A nanobody against a bacterial DUF4286 family protein

The target was a bacterial protein of the DUF4286 family, or possibly one domain of it.

Target sequence: MSTVYEVDLDLDAAIAEDYLAWLREHVAEILALPGFVDAQIQAVRDPAPASDRVRLCVSYRLDGPASLEAYLRDHAPRLRAQGMERFGGRFSASRRVMDILPR

The site comprised a helical stretch, neighbouring strands and a connecting loop. The binder was a nanobody, numbered sequentially along its chain, as was the target.

Starting nanobody: QVQLVESGGGSVQAGGSLRLSCAASGVTLSNYLMGWFRQAPGKQREFVAAIDWSGGSTYYADSVKGRFTITRDNAKNTMYLQMDSLKPEDTAVYYCNALNDDIGRKTKWYWGQGTQVTVSS

Here is the predicted structure of the unmutated complex.
Amino acid sequence: MSTVYEVDLDLDAAIAEDYLAWLREHVAEILALPGFVDAQIQAVRDPAPASDRVRLCVSYRLDGPASLEAYLRDHAPRLRAQGMERFGGRFSASRRVMDILPR
Amino acid sequence: QVQLVESGGGSVQAGGSLRLSCAASGVTLSNYLMGWFRQAPGKQREFVAAIDWSGGSTYYADSVKGRFTITRDNAKNTMYLQMDSLKPEDTAVYYCNALNDDIGRKTKWYWGQGTQVTVSS
């Protein structure tokens, strides 16, 4: 069953351009990992963020929950440390996991 | 209520060593990505080192690799930064940091109050 891993990002507007450039490379690295099928980076239009914030969402599609568990165990700590290194304290994230239901 | 308290700062001659500690209360550190940041006067706060919640993976800024070692003691709910071969450029206020990054929760950055490190030439 296909799995969606969604990361909702709230960024300080001052870092947003640099963050997005890094995020594109970051997403490309994740897509090369086993079980990742696709990803999208989306900018939140509504509700509009406060003028000093930028809201992004990254949606990853995986081939199933086992691949996400392997990612969270084997890769996520390293990749999250990269974000801490470059932008620590100037962003926040919330994460959720969903299954794709048949139509 | 989460509190992080740094200790171990002070003055040392170039080439010397210091060991910083970050003790936590109100949280079990074993579930957090932990890090050290520093801020010199008139500069932006910069990343120094991080350690994952298992203690198995560590990460360092290029400027400190080979000189600084981050560790954690989950039984004591404390993180450490061993700083060797100190240089005047390492002079800064050092902050410990914890990141709660669990699924279903908004990320929260917790910061200590900082401890001063001064390295004289």

All structures and binding outcomes came from computer models, and none was measured. Every swap was made in the binder, on the best design so far, called the current lead.

1. The model predicted improved binding for I103M+K106R, both in CDR3. I103 had touched only target R95, whereas methionine also reached Y5, R96 and V97. Arginine traded the lysine's salt bridge with target D10 for one with D8, hydrogen-bonded to D8 and S92, and lay along S92 to S94, despite the like charge of R55 nearby. Either broader footprint could have helped, and the pair became the current lead.

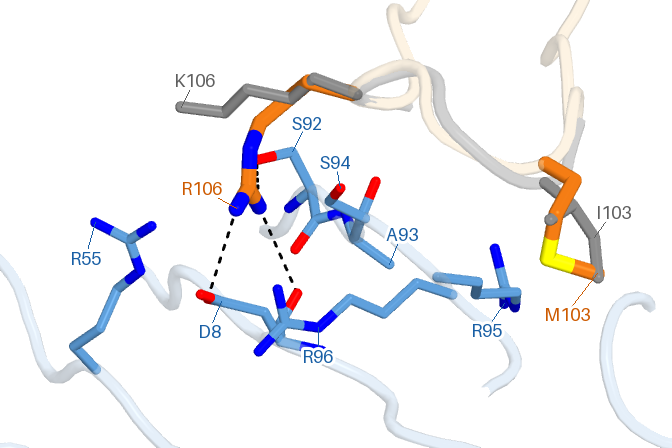
K106R and I103M near target D8, R55 and S92 to R96, with old side chains gray, new ones orange and target residues blue. In every panel, a dashed line is a polar contact in that particular model; only those that persist from model to model count as bonds in the text.

2. Under Y59N, in CDR2, the predicted interface became much weaker. The tyrosine had rested against target R78 and A81 and hydrogen-bonded to the R78 backbone. Asparagine only grazed A81, probably being too short to replace the ring.

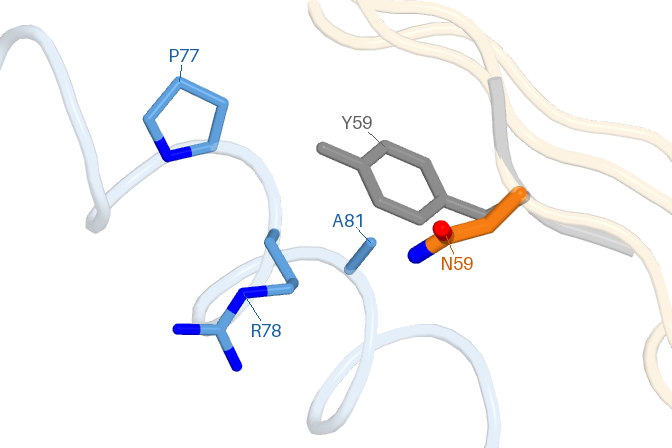
Y59N beside target P77, R78 and A81.

3. Y59D tended to worsen modelled binding greatly. No reliable bound arrangement emerged. Aspartate, like asparagine, lacked the tyrosine's reach and flat surface, and its charge apparently did not compensate, even near target R78.

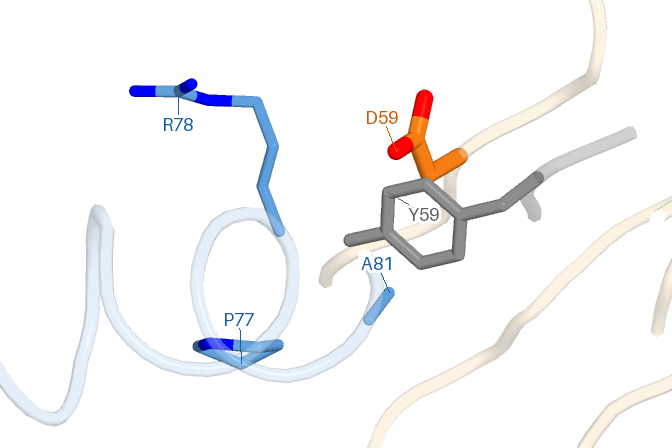
Y59D beside target P77, R78 and A81.

4. When G35R+G104F was introduced, predicted binding declined steeply. Binder G35, in CDR1, had brushed target M84, while G104, in CDR3, had formed a backbone hydrogen bond with target R95. The variant could not be placed with confidence. Either large side chain might have crowded the interface.

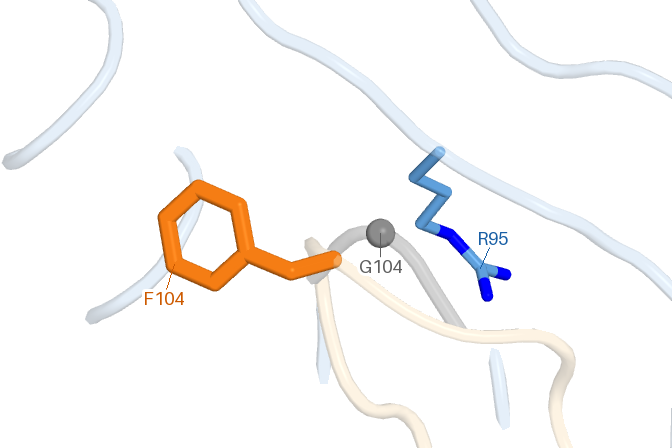
G104F near target R95, with the variant overlaid on the earlier design's pose.

5. Against the current lead, D52F+G104M lowered predicted affinity sharply. Binder D52, in CDR2, had touched target P77 and formed a salt bridge with R80. With both that charge and the binder's G104 replaced, the model found no dependable complex, and the two effects could not be separated.

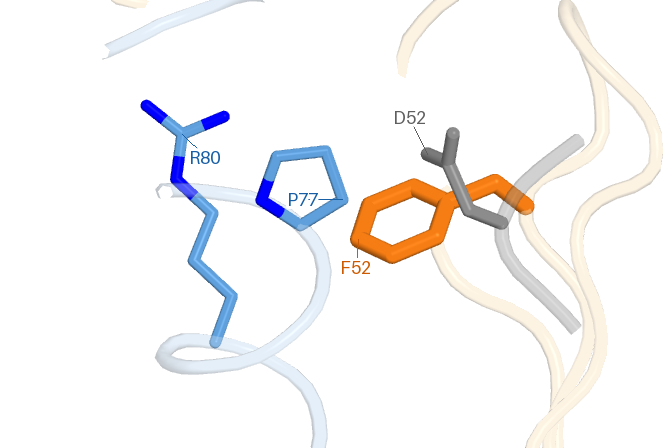
D52F beside target P77 and R80.

6. With Y59V+D101W in place, the binder was predicted to bind worse. Valine kept contact with target A81 but lost R78. In CDR3, tryptophan lay against target R80 and A93 and made a backbone hydrogen bond to R95, but gave up the aspartate's salt bridges with R80 and R95. Either loss could have outweighed the new contacts.

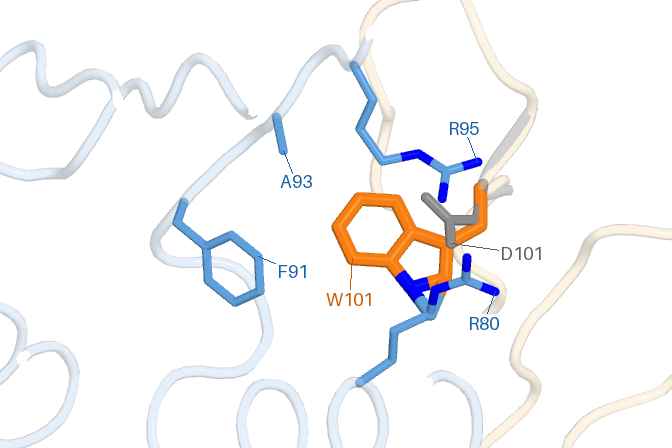
D101W among target R80, F91, A93 and R95.

7. The model predicted impaired binding for R106P. The arginine's salt bridge with target D8 and its hydrogen bonds disappeared, leaving only glancing contact with A93 and S94. Proline has neither a charge nor a hydrogen-bond donor, which probably explained the loss.

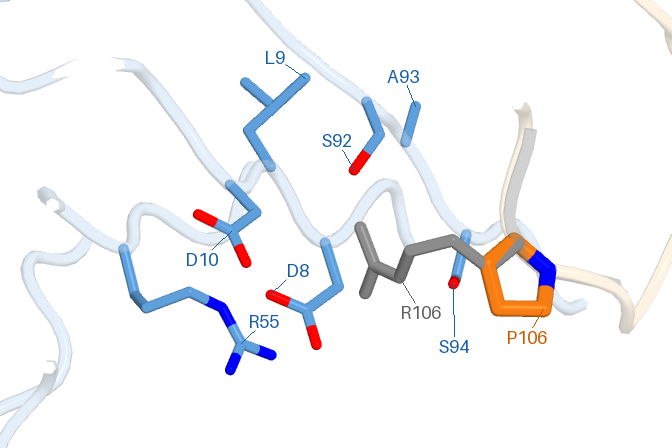
R106P near target D8 to D10, R55 and S92 to S94.

8. Under G104D+R106N, the modelled interface became far weaker. Aspartate lost the glycine's backbone bond and scarcely met target R95, despite their opposite charges. Asparagine retained only contact with target S94. The binder's D101 also lost its salt bridge with R95, and small gains elsewhere apparently could not offset the disruption.

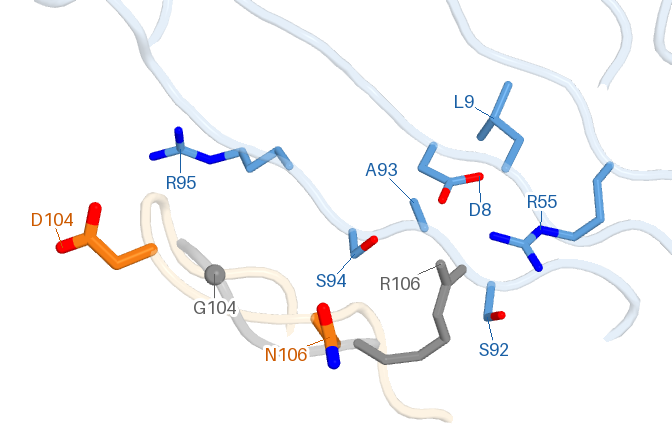
R106N and G104D near target D8, L9, R55 and S92 to R95.

9. D101W+R106V tended to worsen predicted binding severely. Together the swaps removed the charges that had paired with target R80, R95 and D8, and no credible pose remained. The result suggested that these salt bridges mattered, without showing which mattered most.

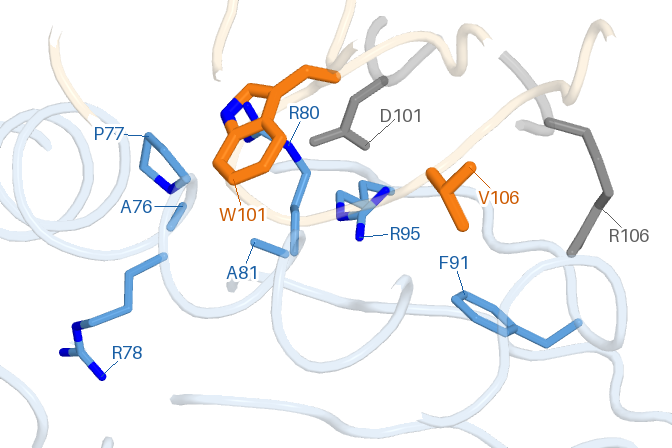
R106V and D101W overlaid on the earlier design's pose, with target A76 to R78, R80, A81, F91 and R95.

10. When L33W+D52L was introduced, predicted binding improved. In CDR1, L33 had touched target R80, A81 and M84, whereas tryptophan spanned P77 and M84. Leucine kept the aspartate's contact with P77 but gave up its salt bridge with R80. The binder's Y59 also settled against P77 and lost its hydrogen bond, while framework residues F37 and F47 lost contact with target M84. A nonpolar cluster around the proline plausibly outweighed these losses, although neither swap was tested alone. This design became the current lead.

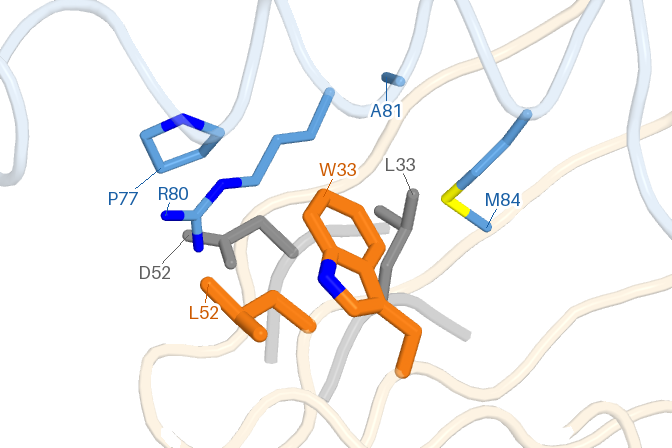
L33W and D52L beside target P77, R80, A81 and M84.

11. Relative to the current lead, G104V lowered predicted affinity greatly. The backbone bond to target R95 vanished, valine made no lasting contact, and the binder's neighbouring M103 slipped off target R96 and V97. This single swap suggested that the loop needed glycine's small size or its unusual backbone freedom.

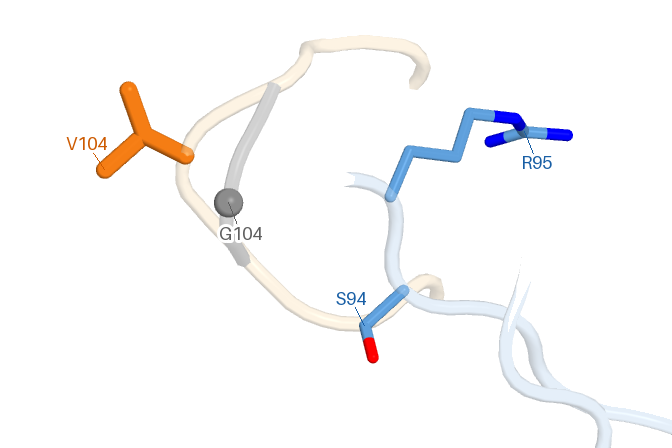
G104V near target S94 and R95.

12. With L52R+W109F in place, the binder was expected to bind far worse. L52 had rested on target P77. In CDR3, W109 had covered target M84, G88, G89 and F91 and hydrogen-bonded to the F91 backbone. The variant had no trustworthy pose. Phenylalanine lacks the indole's hydrogen-bond donor, and arginine brought positive charge near target R80, so either could have been responsible.

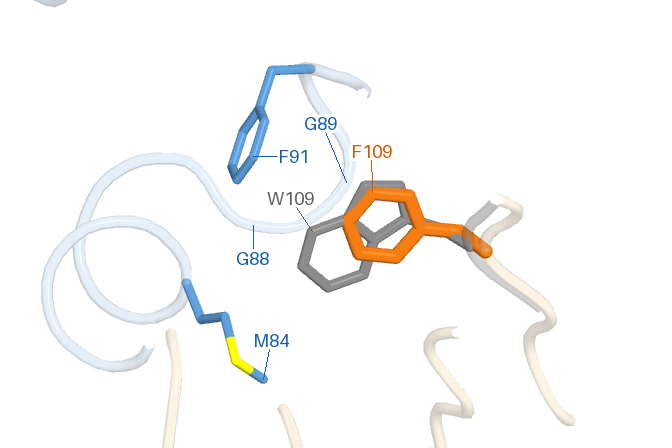
W109F overlaid on the earlier design's pose, with target M84, G88, G89 and F91.

13. The model predicted impaired binding for M103P. Methionine had stretched across target R95, R96 and V97, while proline held no consistent contact. Its short, rigid ring probably could not reach this strand and may have bent the loop.

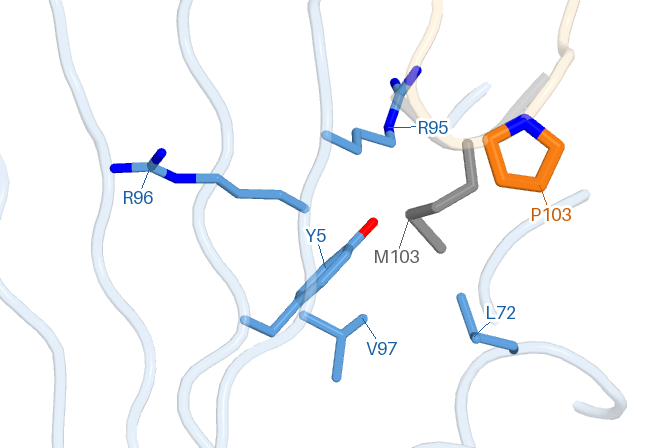
M103P near target Y5, L72 and R95 to V97.

14. Under A50D, in CDR2, the predicted interface became much weaker. Alanine had only skimmed target M84, yet with aspartate the complex could not be modelled reliably. Burying a charge beside that nonpolar side chain was a likely cost.

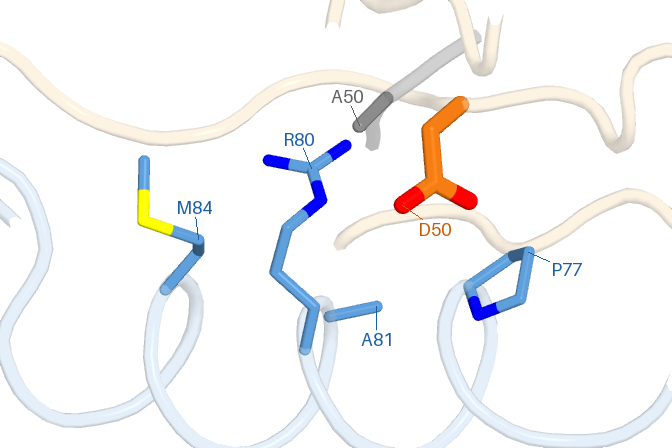
A50D near target P77, R80, A81 and M84.

15. T107Q, in CDR3, tended to improve modelled binding. Glutamine preserved the threonine's packing on target A93 and its hydrogen bonds to that residue's backbone, and added contact with S92. The longer polar side chain apparently covered more of the strand without disturbing the pairing. The swap was carried into the current lead.

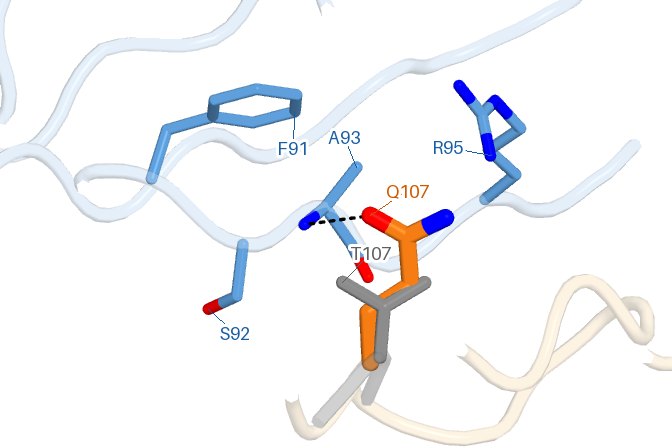
T107Q beside target F91, S92, A93 and R95.

16. When G104T was introduced, predicted binding fell steeply. Threonine lost the backbone bond to target R95 and found no stable contact. The binder's M103 shifted from target R95 and R96 toward L72. A polar side chain thus fared like valine, again pointing to a need for glycine.

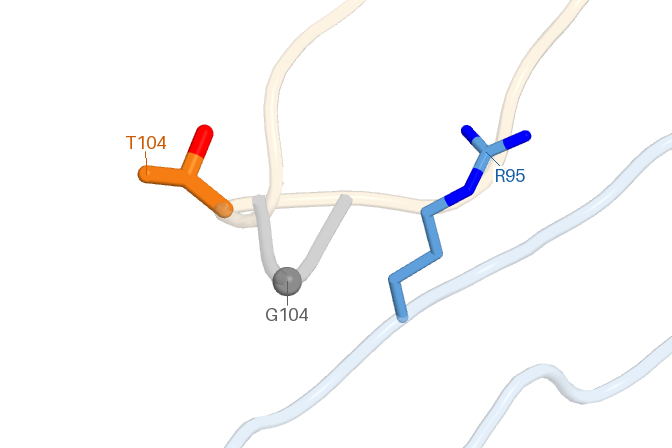
G104T near target R95.

17. With the current lead as the baseline, L52I lowered predicted affinity sharply. Isoleucine still touched target P77, but the binder's Y59 lost that contact, while its W33 gained one with target R80. Branching closer to the backbone may have disturbed the cluster, although these modest changes did not explain so large a drop.

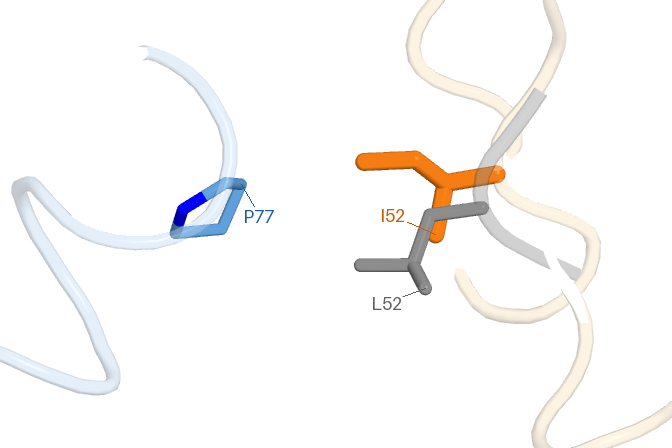
L52I beside target P77.

The best design overall came from trial 15 and carried L33W+D52L+I103M+K106R+T107Q. It was predicted to bind far better than the starting nanobody, with a confidently modelled interface.

Final nanobody: QVQLVESGGGSVQAGGSLRLSCAASGVTLSNYWMGWFRQAPGKQREFVAAILWSGGSTYYADSVKGRFTITRDNAKNTMYLQMDSLKPEDTAVYYCNALNDDMGRRQKWYWGQGTQVTVSS

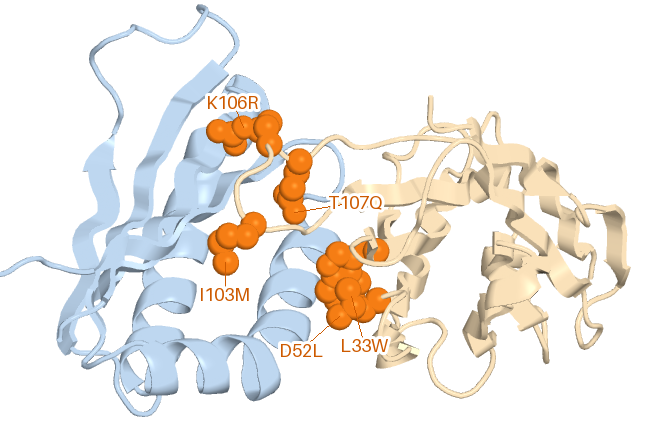
The final complex, with the target pale blue, the binder pale orange and the side chains that differ from the start as orange spheres.

Against the target's helix, the predictions favored a nonpolar cluster of binder W33, L52 and Y59 around target P77, with W33 also reaching M84. Binder W109 covered the adjoining loop and bonded to the backbone of target F91, though its role was never isolated.

Along the target's strands, the predictions favored a CDR3 that paired its backbone with target R95 through G104 and with A93 through Q107. The preferred side chains were long and flexible at binder position 103, long and polar at 107, and positively charged at 106, where arginine reached target D8. Binder D101, between target R80 and R95, supplied a complementary negative charge, although it was only ever replaced alongside another swap.

The predictions argued against replacing the binder's G104, and against proline at 103 or 106, short polar residues at 59, aspartate at 50 and isoleucine at 52. Shape appeared to matter as much as chemical class, since even exchanging leucine for its isomer carried a large predicted cost.